Interviewer: What chemical problem does this site pose?

Designer: It mixes grease with positive charge. Leucine, methionine and aromatic side chains lie among lysines and arginines, across several strands and a loop, and a binder must accommodate both. The target is a gliding motility-associated C-terminal domain-containing protein from Hymenobacter busanensis, possibly just one domain of it. Every structure and binding outcome here is a computer prediction, not a measurement.

Interviewer: The target sequence is: MPNVITPNGDGRNDRFAPHGLVGTGWNLVVLNRWGKQVYRCDDYRNDWGAEASAGVYYFMLRNTRLGAKYKGTVEVIR

The starting nanobody, numbered sequentially along its chain, is: QVQLVESGGGLVQVGGSLRLSCVVSGSIDDDYSTGWYRQAPGKRREMVADIYVLGGTEYAGSVKGRFTISRDNAKKTSYLQMNNVKPEDTGVYYCRLRDFGTYWGQGTQVTVSS

Here is the predicted structure of the unmutated complex.
Amino acid sequence: MPNVITPNGDGRNDRFAPHGLVGTGWNLVVLNRWGKQVYRCDDYRNDWGAEASAGVYYFMLRNTRLGAKYKGTVEVIR
Amino acid sequence: QVQLVESGGGLVQVGGSLRLSCVVSGSIDDDYSTGWYRQAPGKRREMVADIYVLGGTEYAGSVKGRFTISRDNAKKTSYLQMNNVKPEDTGVYYCRLRDFGTYWGQGTQVTVSS
Repeated sequence: MPNVITPNGDGRNDRFAPHGLVGTGWNLVVLNRWGKQVYRCDDYRNDWGAEASAGVYYFMLRNTRLGAKYKGTVEVIR
Repeated sequence: QVQLVESGGGLVQVGGSLRLSCVVSGSIDDDYSTGWYRQAPGKRREMVADIYVLGGTEYAGSVKGRFTISRDNAKKTSYLQMNNVKPEDTGVYYCRLRDFGTYWGQGTQVTVSS
């Protein structure tokens, strides 16, 4: 799982892009440092992060078909 | 399936207190935010209070200092303590829960009488 992204517009590491999730039914929720939801996507396609403010975020991933969950943190460095 | 059941609504005198409860049932862990919204006749549903995953709270200005939101994760219940109620607090109060989706209860009526 990625733990840092650098959305500075250089086309590298600009988005939260865990390996192997696209097209496999993973739903993503991202929370800011206070626990407020700032992003939600069913069937995540690696498209969150480019416009996120710098800071630490919490993520939750759920795949209901597989019965699987992940959660952790990701730091946005601009 | 996640279900929300509100209780505790009813008639309360101006200046009085009332405590609303929202019990969450179904397959859900504690990683959700929850809140209370209200709708008066002829008005849009408005936020009253929210409590976030990590315990941060937010209140509508009109209820700040009078209402308190809290949650008990062991009982899967959120509470809205309504103190010093005013006639403008009359309406249907809805519990809302938000995780990967948004869920609403069916509402509980609160009527403030003088």

How do they meet?

Designer: In CDR1, Asp29 and Asp31 form salt bridges with target Lys69 and Lys71 respectively. In CDR2, Tyr52, Val53 and Leu54 cover the target's Leu31, Tyr58 and loop from Trp34 to Lys36, while Glu58 pairs with that lysine. CDR3's Phe100 rests on target Asn27 to Val29 and Met60 to Arg62, and hydrogen-bonds to target Arg40 through backbone. This design is our first parent, the best so far against which a trial is compared.

Interviewer: What does Asp29Gln/Phe100Leu do?

Designer: It is predicted to diminish binding, and no reliable pose emerges. Glutamine lacks the charge that pairs with target Lys69, and leucine lacks the broad ring lying across the strands. Either loss could matter.

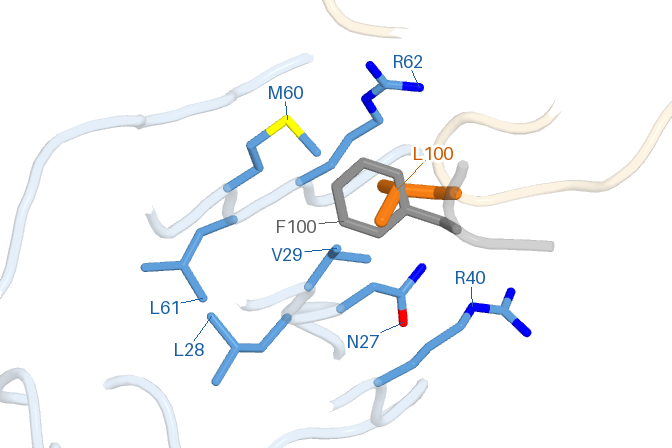
Phe100Leu near target Val29, Met60 and Arg62, with the old side chain gray, the new one orange and target residues blue. Each close-up shows one of several predicted models, with close polar atoms joined by dashes; the text goes by what most predictions agree on, which may be fewer bonds.

Interviewer: And Gly56Tyr/Arg98Gln?

Designer: Predicted binding is greatly improved, and this becomes the parent. Tyr56 lies against target Trp34, which glycine only grazed. Gln98 in CDR3, like the arginine, hardly meets target Gln37, but shedding a positive charge may suit this basic site. Binder Val53 gains a backbone hydrogen bond with target Gly35, and Asp29 now reaches target Lys71 too, though Asp31 and Phe100 give up some packing. The credit can't be divided.

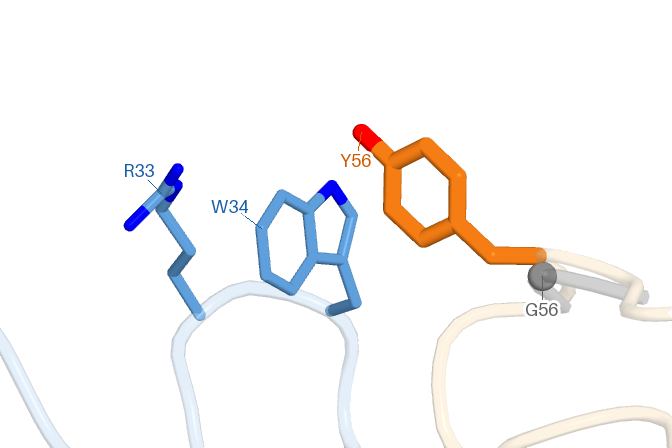
Gly56Tyr beside target Arg33 and Trp34.

Interviewer: How does Asp29Glu/Glu58Asp/Phe100Ile fare?

Designer: It underperforms badly in silico, without a trustworthy pose. Both acids keep their charge but change their reach toward the target lysines, and branched isoleucine replaces a flat ring. Preserving chemical class evidently isn't enough for this combination.

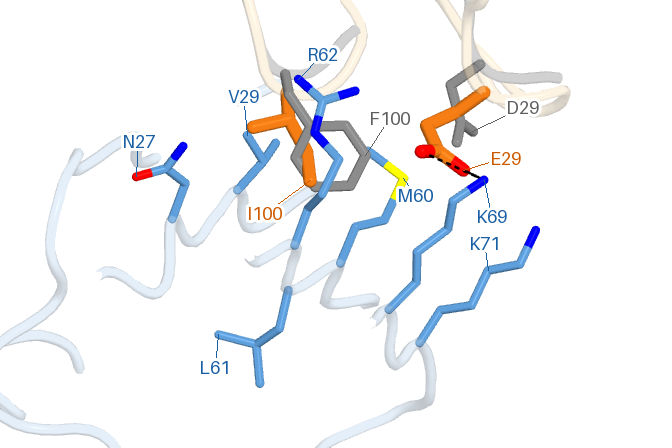
Phe100Ile and Asp29Glu with target Met60, Arg62, Lys69 and Lys71.

Interviewer: What about Leu54Ile/Tyr56Ala/Glu58Asn?

Designer: The modelled interface deteriorates. Ile54 keeps target Trp34 but loses Gly35 and Tyr58, perhaps because it branches closer to the backbone. Ala56 still meets the tryptophan, while neutral Asn58 forfeits the salt bridge to target Lys36.

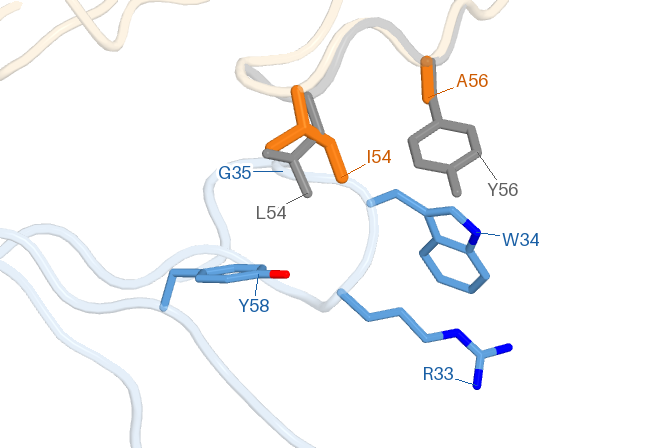
Leu54Ile and Tyr56Ala near target Trp34, Gly35 and Tyr58.

Interviewer: What follows from Asp31Ile/Tyr56Phe/Glu58Gln?

Designer: Predicted binding is sharply reduced, and the pose is uncertain. Position 56 keeps its ring, but the acids facing target Lys71 and Lys36 both become neutral. I suspect those lost charges more than the missing hydroxyl.

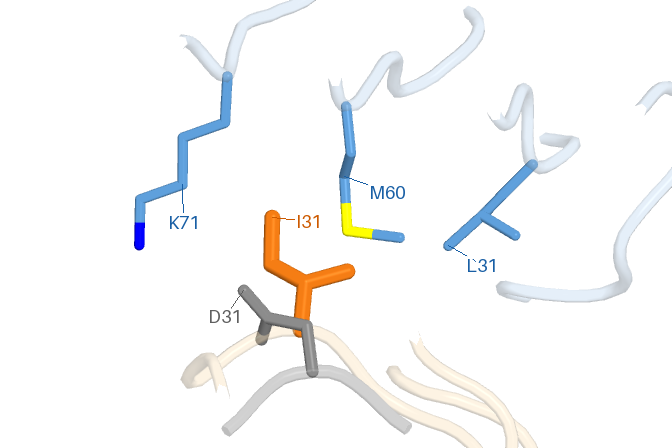
Asp31Ile with target Leu31, Met60 and Lys71.

Interviewer: Take Asp29Ser/Tyr56Ser/Phe100Ser.

Designer: This is predicted to diminish binding severely, with no dependable placement on the target. Small, neutral serines can reproduce neither the salt bridges to target Lys69 and Lys71 nor the ring packing on Trp34 and Met60.

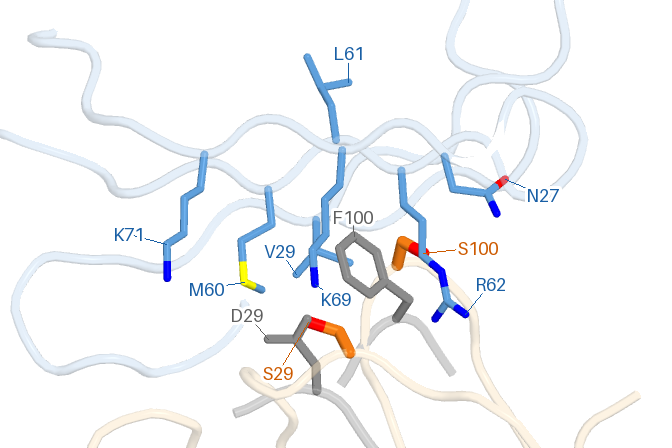
Phe100Ser and Asp29Ser near target Met60, Arg62, Lys69 and Lys71.

Interviewer: And Tyr56Gly/Gln98Met?

Designer: It underperforms the parent in silico. Met98 makes fuller contact with target Gln37, but Gly56 only skims target Trp34. The added packing may not repay the missing ring, or methionine may suit its polar neighbor poorly.

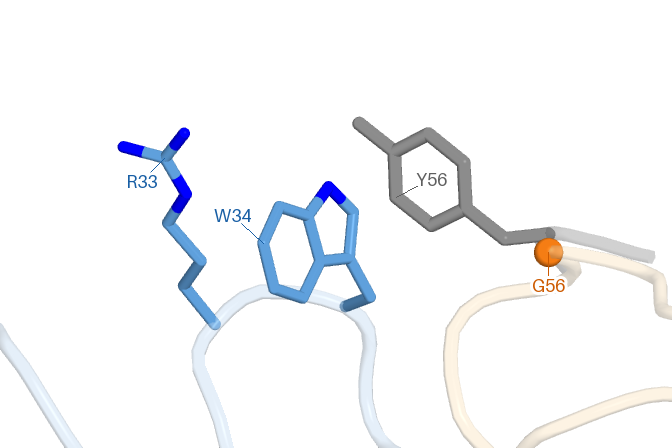
Tyr56Gly next to target Arg33 and Trp34.

Interviewer: What happens with Tyr56Val/Phe100Arg?

Designer: The modelled interface deteriorates drastically, leaving no credible pose. Valine offers target Trp34 less surface, and arginine brings positive charge where the ring lay against target Met60 and Arg62. Repulsion is plausible, though I can't see it without a pose.

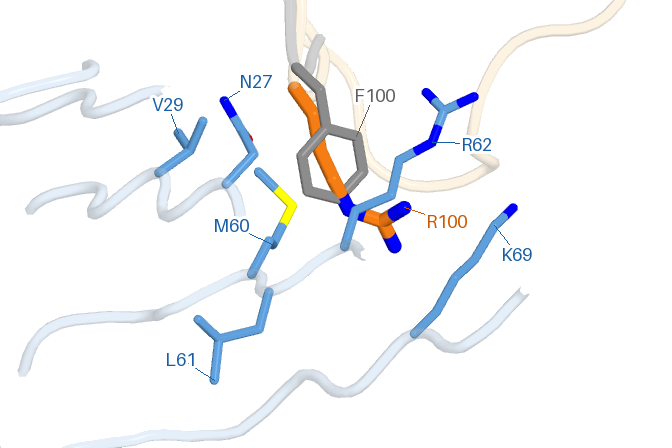
Phe100Arg among target Met60, Leu61, Arg62 and Lys69.

Interviewer: How about Asp30Ser/Val53Ile/Tyr56Asn?

Designer: Predicted binding is greatly reduced. Asp30 had no lasting contact, and serine only brushes target Lys71. Asn56 still lies on target Trp34, though binder Tyr52 leaves it. Ile53 keeps target Leu31 but loses both packing and the backbone hydrogen bond at Gly35, so the extra bulk may disturb the fit against the loop.

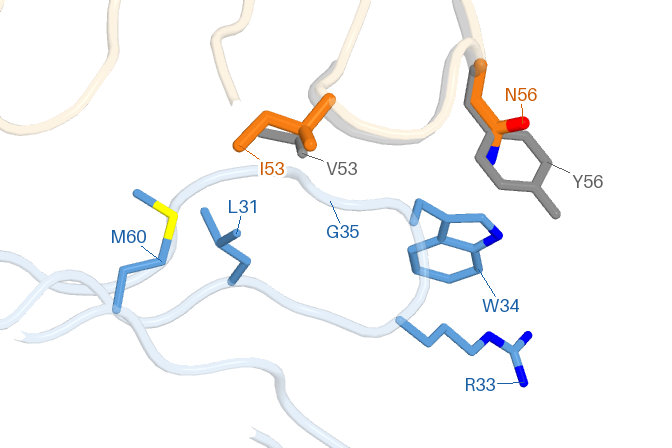
Val53Ile and Tyr56Asn with target Leu31, Trp34 and Gly35.

Interviewer: Where does Leu54Trp/Tyr56Glu/Asp99Glu land?

Designer: It underperforms in silico. Trp54 and Glu56 keep their predecessors' target partners, and Glu99 in CDR3 makes only glancing contacts, as aspartate did. Binder Asp31 and Phe100 even regain packing. The contacts don't explain this decline.

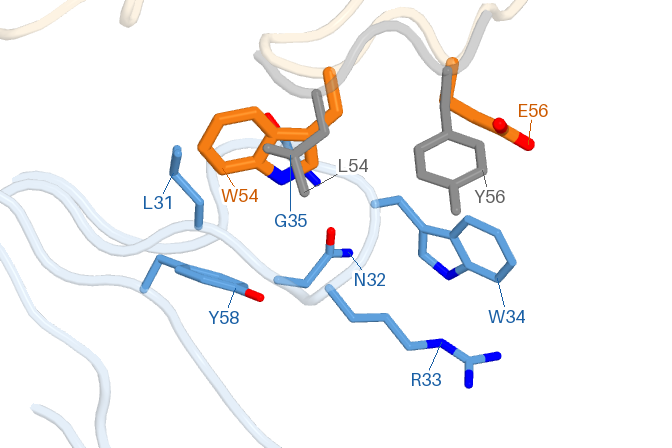
Leu54Trp and Tyr56Glu beside target Trp34, Gly35 and Tyr58.

Interviewer: What of Tyr56Asp/Phe100Thr?

Designer: The pair is predicted to diminish binding greatly, and no convincing pose forms. Short polar side chains replace the rings on target Trp34 and on Met60 to Arg62, probably leaving too little nonpolar surface to bury.

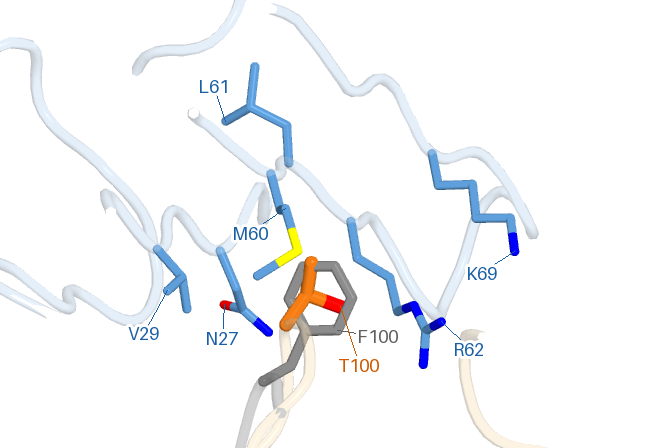
Phe100Thr near target Met60, Leu61 and Arg62.

Interviewer: And Tyr52Arg/Gly101Leu?

Designer: The modelled interface deteriorates markedly. Arg52 loses target Trp34 and puts positive charge beside target Lys36. Binder Glu58's salt bridge to that lysine disappears, as does Val53's hold on target Gly35, which suggests repulsion unsettles CDR2. In CDR3, Leu101 merely grazes target Arg62, where glycine grazed Arg40.

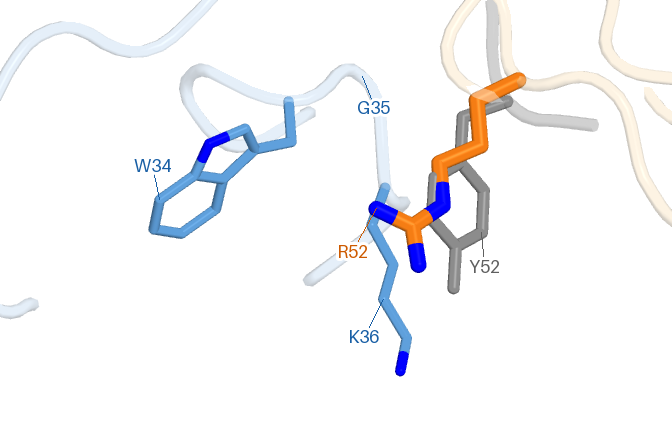
Tyr52Arg with target Trp34, Gly35 and Lys36.

Interviewer: What does Leu54Phe/Tyr56Gly/Gln98Glu give?

Designer: Predicted binding is essentially unchanged, so the parent stays. Phe54 keeps leucine's partners, and Gly56 lets go of target Trp34. Glu98 settles against target Gln37, while binder Asp99 and Gly101 gain backbone hydrogen bonds with target Gln37 and Arg40. Gains and losses may cancel.

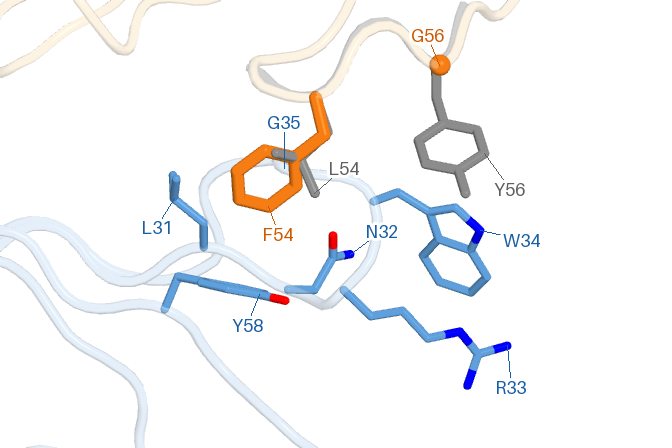
Leu54Phe and Tyr56Gly near target Trp34, Gly35 and Tyr58.

Interviewer: And Leu54Phe/Tyr56Ser/Gly101Asp?

Designer: This is predicted to boost binding and becomes the parent. Asp101 forms a salt bridge with target Arg62 that glycine couldn't offer. Phe54 sets a ring against target Trp34, Gly35 and Tyr58, and binder Asp31 regains target Met60. Ser56 only brushes Trp34, and binder Tyr52 slips off it. I infer that the new charge pair, the ring at 54 or both outweigh those losses.

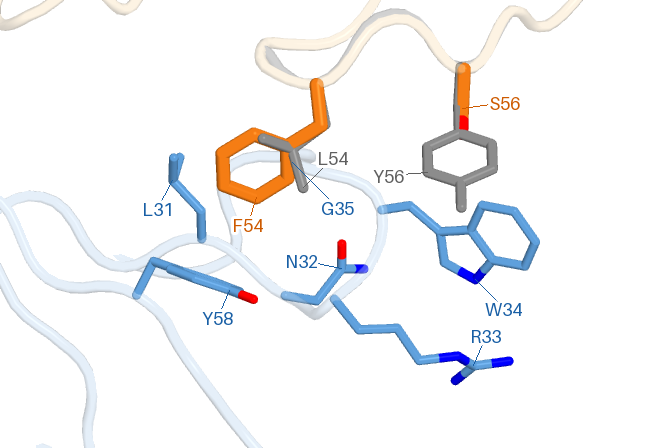
Leu54Phe and Tyr56Ser with target Trp34, Gly35 and Tyr58.

Interviewer: How does Tyr52Gly/Ser56Asn compare?

Designer: It underperforms heavily in silico, and the pose shifts. Gly52 loses the packing on target Gly35 and Lys36, and Asn56 only skims the loop. Binder Asp31 and Ser33 find new hydrogen bonds, but Val53 loses target Leu31 and its backbone bond to Gly35. The tyrosine may help hold CDR2 in register.

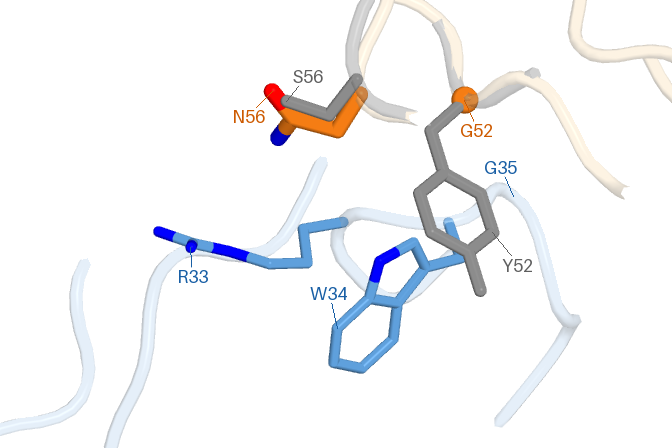
Tyr52Gly and Ser56Asn near target Arg33, Trp34 and Gly35, with the old binder laid onto the new pose.

Interviewer: What about Tyr52Asn/Phe100Leu/Asp101Leu?

Designer: Predicted binding is severely reduced, with no reliable pose. The rings on the target's loop and strands both go, along with the acid paired with target Arg62, so no single substitution can be blamed.

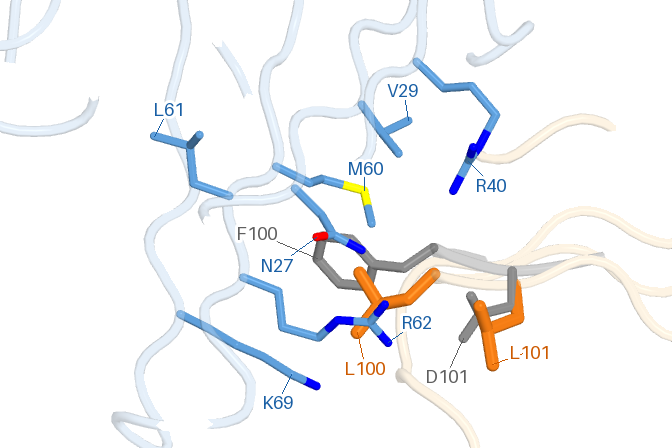
Phe100Leu and Asp101Leu near target Arg40, Met60 and Arg62, with the variant laid onto the earlier design's pose.

Interviewer: And Tyr52Asn/Phe54Trp?

Designer: The modelled interface deteriorates as the binder shifts. Asn52 hydrogen-bonds to the backbone of target Arg33, and Trp54 moves off target Trp34 and Gly35 toward Val56, Tyr57 and Thr73. Binder Val53 again loses target Leu31 and its backbone bond. The new contacts apparently don't replace the old fit.

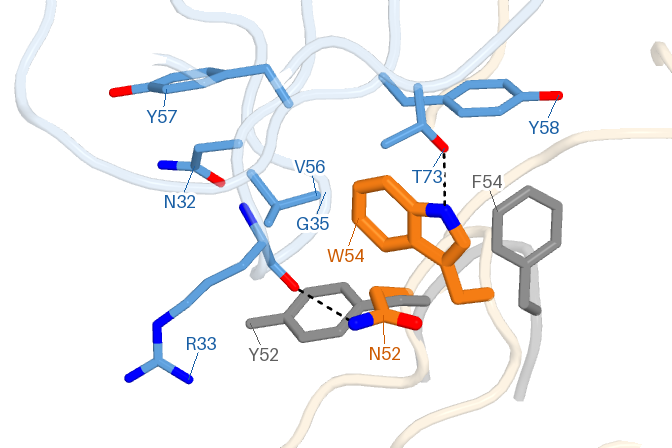
Phe54Trp and Tyr52Asn with target Arg33, Tyr58 and Thr73, the old binder laid onto the new pose.

Interviewer: What comes of Phe100Glu/Asp101Glu?

Designer: They are predicted to diminish binding substantially. Glu100 still lies along target Met60, Arg62 and Lys69, but loses Leu61 and the hydrogen bond to Arg40. Glu101 swaps its salt bridge from target Arg62 to Arg40 and hydrogen-bonds to Asn27, but comes near the like-charged target Asp42. Even on a basic surface, acids seem to need precise placement.

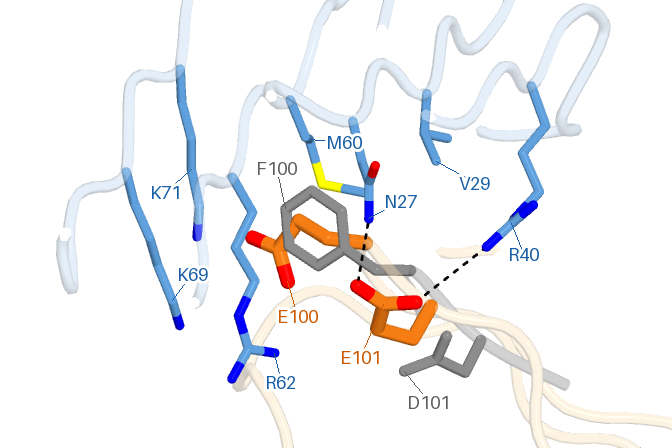
Phe100Glu and Asp101Glu among target Asn27, Arg40, Met60 and Arg62.

Interviewer: And Phe54Leu/Glu58Asp?

Designer: It underperforms in silico. Leu54 touches the same target residues as phenylalanine, but Asp58 loses the salt bridge to target Lys36. Aspartate is probably too short, though the missing ring may contribute.

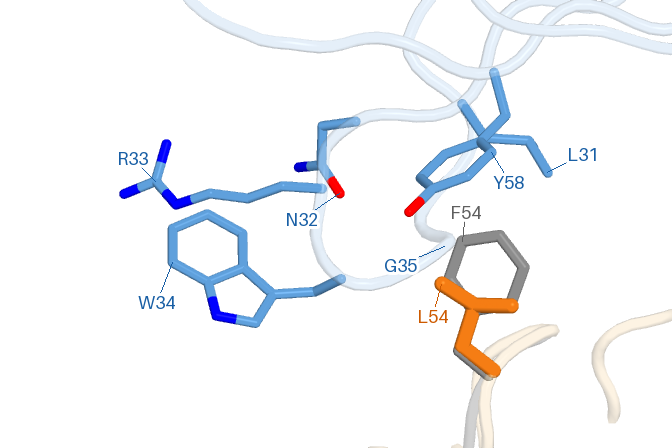
Phe54Leu beside target Trp34, Gly35 and Tyr58.

Interviewer: Which design is best overall?

Designer: The one carrying Leu54Phe/Gly56Ser/Arg98Gln/Gly101Asp relative to the start. Its predicted binding is greatly improved, and its interface is modelled with confidence.

Its sequence is: QVQLVESGGGLVQVGGSLRLSCVVSGSIDDDYSTGWYRQAPGKRREMVADIYVFGSTEYAGSVKGRFTISRDNAKKTSYLQMNNVKPEDTGVYYCRLQDFDTYWGQGTQVTVSS

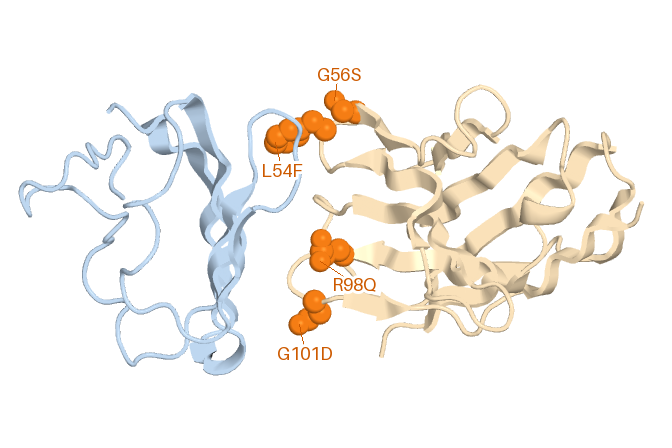
The whole final complex, with the target pale blue, the binder pale orange and side chains that differ from the start as orange spheres.

Interviewer: So what does this target want from a binder?

Designer: The predictions favor nonpolar packing bordered by well-placed acids, though substitutions always come in groups, so each preference is an inference. Phe100 covers target Met60 to Arg62, and every variant replacing it underperforms. Tyr52, Val53 and Phe54 fit the target's loop around Gly35, with Val53 supplying a backbone hydrogen bond. Position 54 takes leucine or phenylalanine, while 56 can be small in the right company.

For charge, they favor Asp29 and Asp31 facing target Lys69 and Lys71, Glu58 with the length to reach Lys36, and Asp101 against Arg62, alongside neutral Gln98. They argue against adding positive charge at 52 or 100, neutralizing or resizing those acids, enlarging 53, and placing tryptophan or isoleucine at 54.